# Antibody variants against a rubredoxin-like domain-containing protein

Target sequence: MSFPLDLDGFLRRECPHCEQEFKWHHGKTEEAPQDFVYPDVHWCPLCGQSAAIDQWWTPTQLDYQRAVVVGPLMDQVADELFSGISDSKNFKVTRASSRREVPDPLVEPDDMIIVEPPCHPWEPVKVDDDAKAPYFCLICGASFTV

Starting Fv, with VH and VL each numbered sequentially: VH: QVQLQESGPGLVKPSETLSLTCTVSGFSVSKANWHWVRQAPGKGLEWLGVISWGKRTHYNTPFTSRLTISVDTSKNQFSLKLSSVTAADTAVYYCARAYGGAFAHWGQGTLVTVSS VL: EIVLTQSPDFQSVTPKEKVTITCRASQSVEIYLHWYQQKPDQSPKLLIKHISTLMSGIPSRFSGSGSGTDFTLTINSLEAEDAATYYCQQGLSLPYTFGQGTKLEIK

Modelled complex:
Amino acid sequence: MSFPLDLDGFLRRECPHCEQEFKWHHGKTEEAPQDFVYPDVHWCPLCGQSAAIDQWWTPTQLDYQRAVVVGPLMDQVADELFSGISDSKNFKVTRASSRREVPDPLVEPDDMIIVEPPCHPWEPVKVDDDAKAPYFCLICGASFTV
Amino acid sequence: QVQLQESGPGLVKPSETLSLTCTVSGFSVSKANWHWVRQAPGKGLEWLGVISWGKRTHYNTPFTSRLTISVDTSKNQFSLKLSSVTAADTAVYYCARAYGGAFAHWGQGTLVTVSS
Amino acid sequence: EIVLTQSPDFQSVTPKEKVTITCRASQSVEIYLHWYQQKPDQSPKLLIKHISTLMSGIPSRFSGSGSGTDFTLTINSLEAEDAATYYCQQGLSLPYTFGQGTKLEIK
């Protein structure tokens, strides 16, 4: 299961501290140094606070993940449970007939502008066009303007 | 102010390649996504394709085999080549910049006629 | 691809009347529905982005509304200079698509 990228390969994220949305590039850009290694944390381009790489999902992404992954898993667990019960000769099992509806695939529009940090220019981010400087480098947290 | 200006031959023979250039002023061509849109005489608007910040291209389905969009950063330009043209490719061609999926900046447009 | 269907194709309108143009999308375009005005021999002009956001310099008699698949451009008191062709466009997903256009003329 993967979330869609915009036309430049950027993935929508939400800061766990300021709750503002932005995008980061999915994977290394071609300009990245050969020895570049991603840090264990990222810094929010808008508020400058840091969090672990796995803490930046949007509510929409989390809701979609639950509907696509958790729902089928719960249905599989229920099927296994009812299969054990239905082996009983004296018990009639009636399951709820409706399963969770699979949502439409997410779409990622090109709705933000690219800003490049001078310290790590190979790791640009996208922010709303009305977002105000200063920005912060995703990789090291250093502030910058454009 | 971002300004866009199309240039290129106004007349192209059938089966040849239509070639247009868009000159960008007031903004770096390497920092945005750039589009081509056309309009046949008396007809509606048709999106042709885009070249992205990462130099990836996306073309509208009917044009995937004939269309090439490219960037020349040294001249701050992007260009369109449409091969194997017919009379059906006669149109006004616009270069444009989209913002939030909306085209806020357009060139003046240039008419290209495909005729022998 | 997402098909946009405008209605009507053509309308002849008396000045100062209210004009309504509709755009229907074949699937949800979320908020990424935009409106353009094009006068003869001119480039299209963005009037409204994201359903209802009026662009700078566009008269307040223009407004947009709708959601999901059904959208409306309204001109509350038509002026002679509003004679033009109007297009809706979706910017949610590539390929971007335009409605077929609605031509407004003054009676």

All structures and binding effects described here come from prediction rather than measurement.

## VH Asn33→Lys + VH Gly100→Arg + VL Ser93→Leu

Should this variant be considered a downgrade from the starting design?

Result: Yes, a large predicted downgrade. VH Asn33 rests against target Leu7 and hydrogen-bonds to target Asp8 and Asp110, while the other two residues only graze the target. The variant cannot be placed with confidence. Losing the asparagine's bonds may outweigh any attraction between the new positive charges and this acidic surface, but no single edit can be blamed. The start remains the running best.

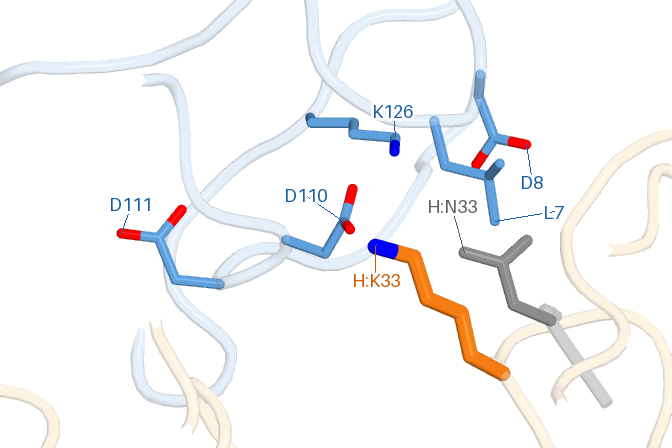
VH Asn33→Lys, with the old side chain gray, the new one orange, and target Leu7, Asp8, Asp110, Asp111 and Lys126 blue. Throughout, dashed lines are the polar contacts of just the one model drawn; the description keeps to bonds found in a majority of the models.

## VH Trp53→Gln

Tighter or looser binding after this CDR-H2 edit?

Result: Much tighter, as modelled. Tryptophan lies against target Asp8, Phe10, Ile114 and Pro124, its backbone hydrogen-bonding to Asp8. Glutamine instead meets target Ile113 and Ile114 and hydrogen-bonds to the Ile114 backbone.

The pose shifts. VH Gly54 takes over the backbone bond to target Asp8, and VH Arg56 settles against target Leu7. VH Lys31 loses its salt bridge to target Glu116, and VH Asn33 lets go of target Leu7 and Asp8. A slimmer side chain that bonds to a strand's backbone seems to allow a fit worth those losses. This variant becomes the running best.

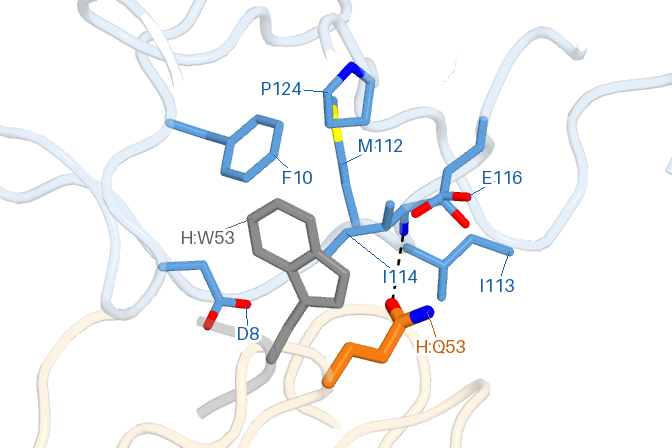
VH Trp53→Gln among target residues including Asp8, Phe10, Ile113, Ile114 and Pro124.

## VL Leu92→Thr

Does this CDR-L3 edit do anything to binding at all?

Result: Yes, it greatly weakens predicted binding. Leucine covers Val107 and Pro109 in a target loop, and with threonine no reliable pose emerges. The shorter, more polar side chain probably cannot cover this hydrophobic patch. Leucine stays.

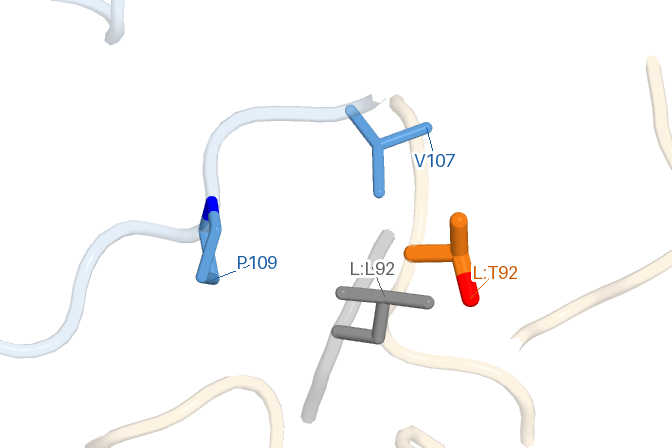
VL Leu92→Thr beside target Val107 and Pro109.

## VH Arg56→Leu + VH Ala98→Arg + VL Leu92→Ile

Is this combination a step down from the running best?

Result: Yes, a long step down in the prediction. Beforehand, VH Arg56 contacts target Leu7, VH Ala98 brushes target Asp129, and VL Leu92 sits on target Val107 and Pro109. Afterward the binding mode is uncertain. Isoleucine's branch near the backbone might fit poorly, or the new arginine might crowd CDR-H3, but the effects cannot be separated. None of the edits is kept.

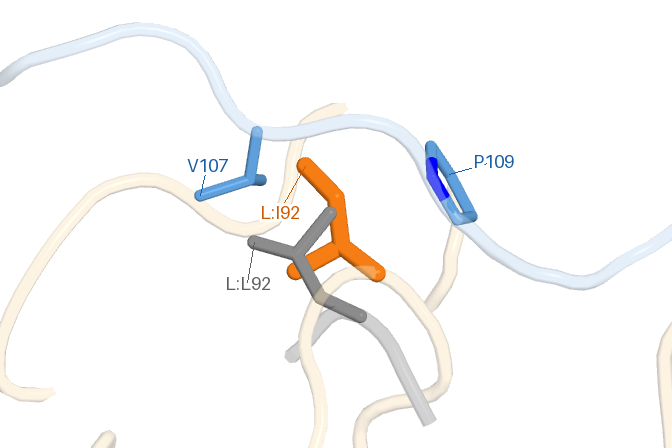
VL Leu92→Ile with target Val107 and Pro109.

## VH Gly100→Ala

Does binding tighten or loosen with this added methyl group in CDR-H3?

Result: It is predicted to loosen. Glycine lightly touches target Asp111 and Asp129, whereas alanine presses against Asp111. VL Ser93 gains packing with target Val107, but VH Gln53 loses its packing with target Ile113, as does VL Tyr32 with target Asp111. Even a methyl group appears to disturb the fit. Glycine is retained.

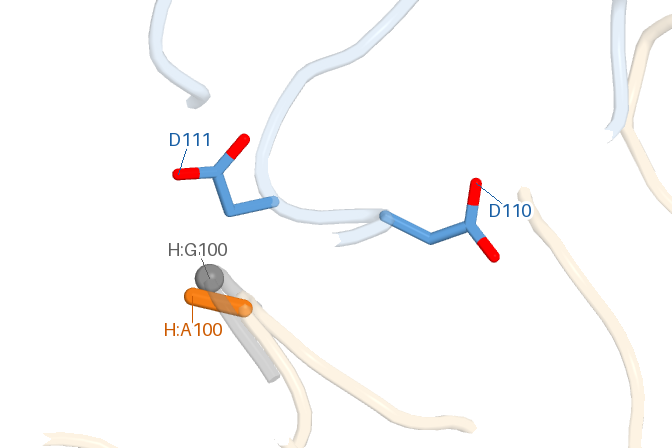
VH Gly100→Ala near target Asp110 and Asp111.

## VH Gln53→Ala + VH Gly54→Lys + VH His58→Trp

Do these CDR-H2 edits affect binding at all?

Result: Yes, computed binding is far weaker. In the running best, VH Gln53 bonds to the backbone of target Ile114, the VH Gly54 backbone bonds to target Asp8, and VH His58 leans on target Leu7. The variant has no dependable pose. Removing the glutamine amide is a plausible cause, though either larger side chain could contribute. All three edits are dropped.

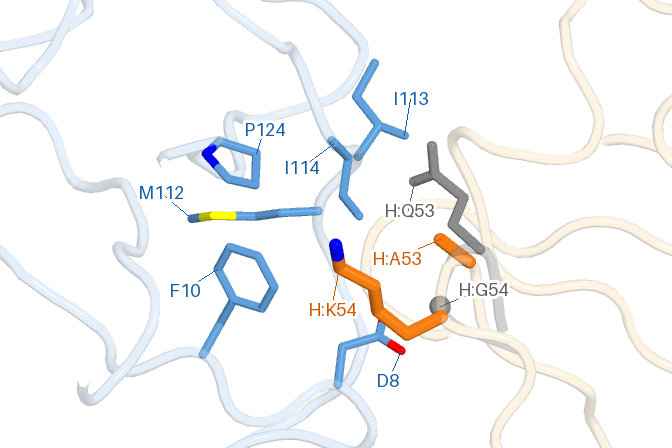
VH Gln53→Ala + VH Gly54→Lys with target residues including Asp8, Phe10, Ile113 and Ile114.

## VH Tyr99→Val

Should this CDR-H3 variant count as a downgrade from the running best?

Result: No, a predicted upgrade. Both tyrosine and valine lie against target Asp129, so the contacts do not explain the gain. A compact side chain may simply be easier to accommodate. Valine is carried forward.

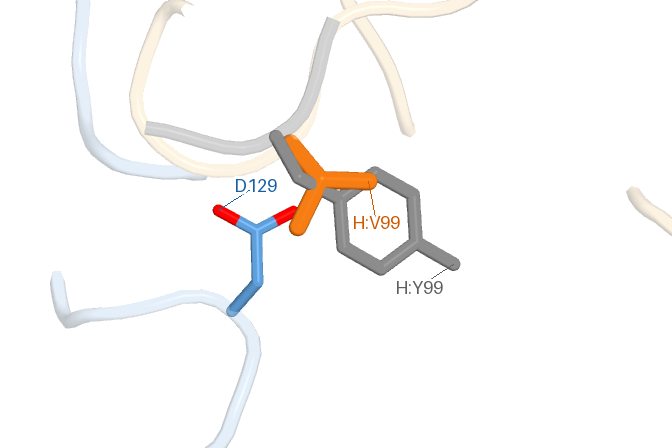
VH Tyr99→Val next to target Asp129.

## VH Ser52→Leu

Tighter or looser binding with leucine here in CDR-H2?

Result: Far looser, by prediction. Serine tucks against target Leu7 and hydrogen-bonds to target Asp8, and the variant yields no trustworthy complex. Leucine lacks the hydroxyl for that bond and is probably too bulky for the space. Serine stays.

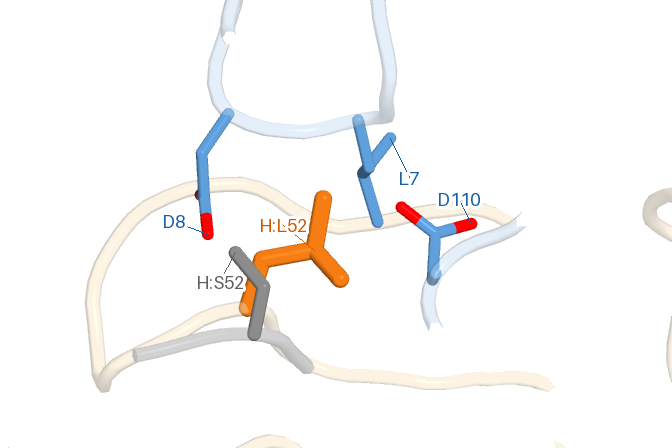
VH Ser52→Leu, laid onto the earlier design's pose, with target Leu7, Asp8 and Asp110.

## VH Arg56→Trp

Does an aromatic ring here make any difference to binding?

Result: Yes, it sharply weakens modelled binding. Arginine lies along target Leu7, while the tryptophan variant cannot be positioned reliably. A flexible chain may fit where a rigid ring cannot, and its positive charge may suit the acidic surroundings. Arginine is retained.

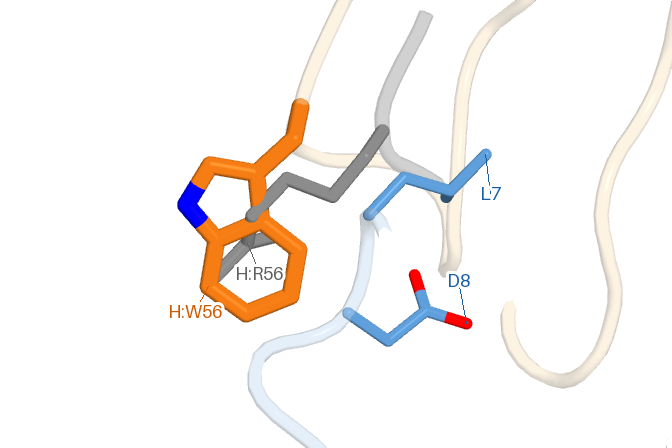
VH Arg56→Trp beside target Leu7 and Asp8.

## VH Ala98→Asn + VL Leu94→Lys + VL Tyr96→Asn

Would this variant be a downgrade from the running best?

Result: Yes, a severe one is predicted. The original residues make only glancing contact: VH Ala98 with target Asp129, VL Leu94 with target Leu7 and Asp110, and VL Tyr96 with target Asp110. Such light contacts hardly explain why the variant finds no convincing pose. These residues may instead support the shapes of CDR-H3 and CDR-L3. The edits are discarded.

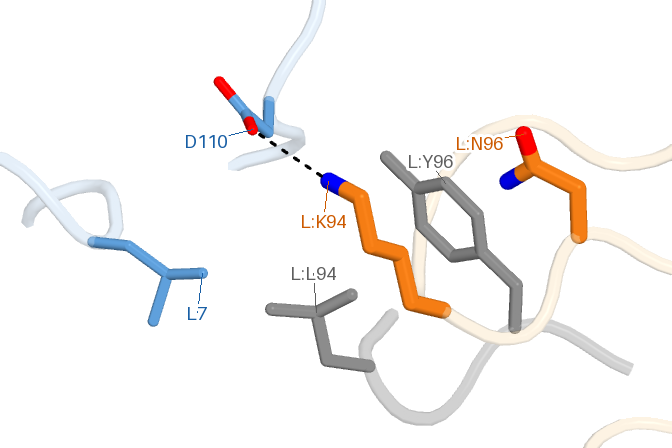
VL Leu94→Lys + VL Tyr96→Asn near target Leu7 and Asp110.

## VH Ala98→Gly

Is binding tighter or looser without this methyl group?

Result: Neither, really, in the prediction. Glycine skims target Asp129 just as alanine does, suggesting that the methyl contributes little. The running best keeps alanine.

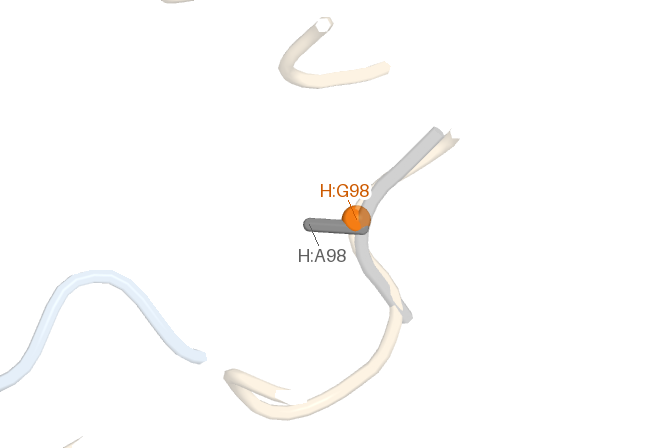
VH Ala98→Gly, with no target residue close enough to be drawn.

## VH Gly54→Leu + VL Ile31→Lys + VL Gly91→Thr

Does this combination do anything to binding?

Result: Yes, it strengthens predicted binding. VH Leu54 preserves glycine's backbone bond to target Asp8 and adds packing against target Asp8 and Ile114. VL position 31 makes no lasting target contact before or after, and VL position 91 still only grazes target Pro109. A salt bridge between VH Arg97 and target Asp129 disappears. Leucine's extra packing could explain the gain, as could lysine's long-range attraction to the acidic target, but no variant isolates either. All three edits enter the running best.

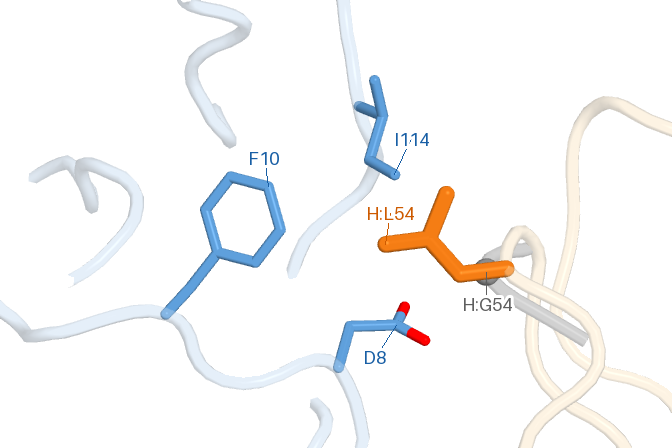
VH Gly54→Leu with target Asp8, Phe10 and Ile114.

## VH Val99→Arg

Should arginine here be considered a downgrade?

Result: No, essentially a lateral move as computed. Like valine, arginine rests against target Asp129. It also forms a salt bridge with target Asp130, as does VL Lys49. The cost of desolvating charges and ordering a long side chain may cancel the benefit. Valine stays.

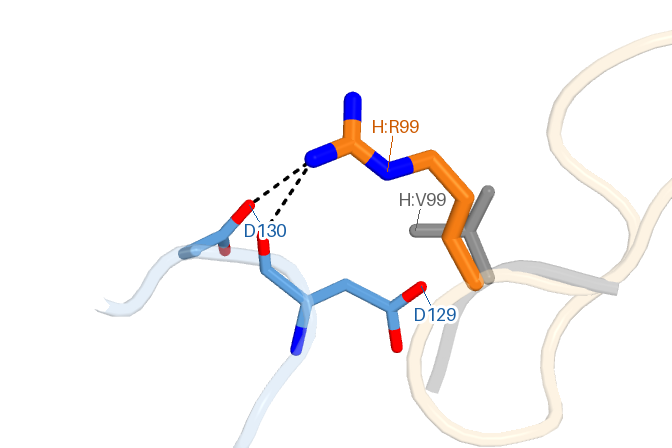
VH Val99→Arg beside target Asp129 and Asp130.

## VL Ser93→Asp

Tighter or looser binding after this CDR-L3 edit?

Result: Neither, as predicted binding is about the same. Serine brushes target Val107, and aspartate sits more closely against it. A carboxylate probably gains little from a hydrophobic neighbor. The edit is not carried forward.

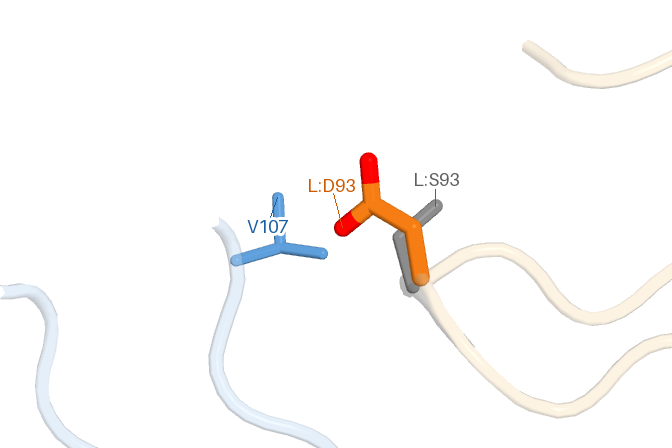
VL Ser93→Asp next to target Val107.

## The overall best design

Final sequences: VH: QVQLQESGPGLVKPSETLSLTCTVSGFSVSKANWHWVRQAPGKGLEWLGVISQLKRTHYNTPFTSRLTISVDTSKNQFSLKLSSVTAADTAVYYCARAVGGAFAHWGQGTLVTVSS VL: EIVLTQSPDFQSVTPKEKVTITCRASQSVEKYLHWYQQKPDQSPKLLIKHISTLMSGIPSRFSGSGSGTDFTLTINSLEAEDAATYYCQQTLSLPYTFGQGTKLEIK

This design carries VH Trp53→Gln + VH Gly54→Leu + VH Tyr99→Val + VL Ile31→Lys + VL Gly91→Thr. It is predicted to bind far better than the start, with a confidently modelled interface.

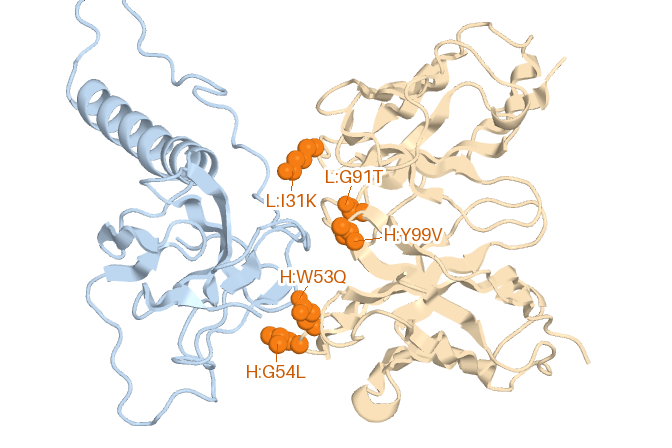
The whole final complex, with the target pale blue, the binder pale orange and side chains that differ from the start as orange spheres.

## What this target wants from a binder

In CDR-H2, the predictions favor a small hydrogen-bonding serine at VH 52 for target Asp8, glutamine at VH 53 for the backbone of target Ile114, and flexible arginine at VH 56 against target Leu7. Leucine at VH 54 adds packing, though its individual benefit is untested.

In CDR-H3, near target Asp129, they favor glycine at VH 100 and either valine or arginine over tyrosine at VH 99. On the light chain, they favor hydrophobic VL Leu92 over target Val107 and Pro109, alongside VL Tyr32, which contacts target Pro109 and hydrogen-bonds to target Asp111.

The predictions argue against added bulk at VH 52 or 100, tryptophan at VH 53 or 56, and a short polar residue at VL 92. Although the site is acidic, extra salt bridges do not necessarily improve predicted binding.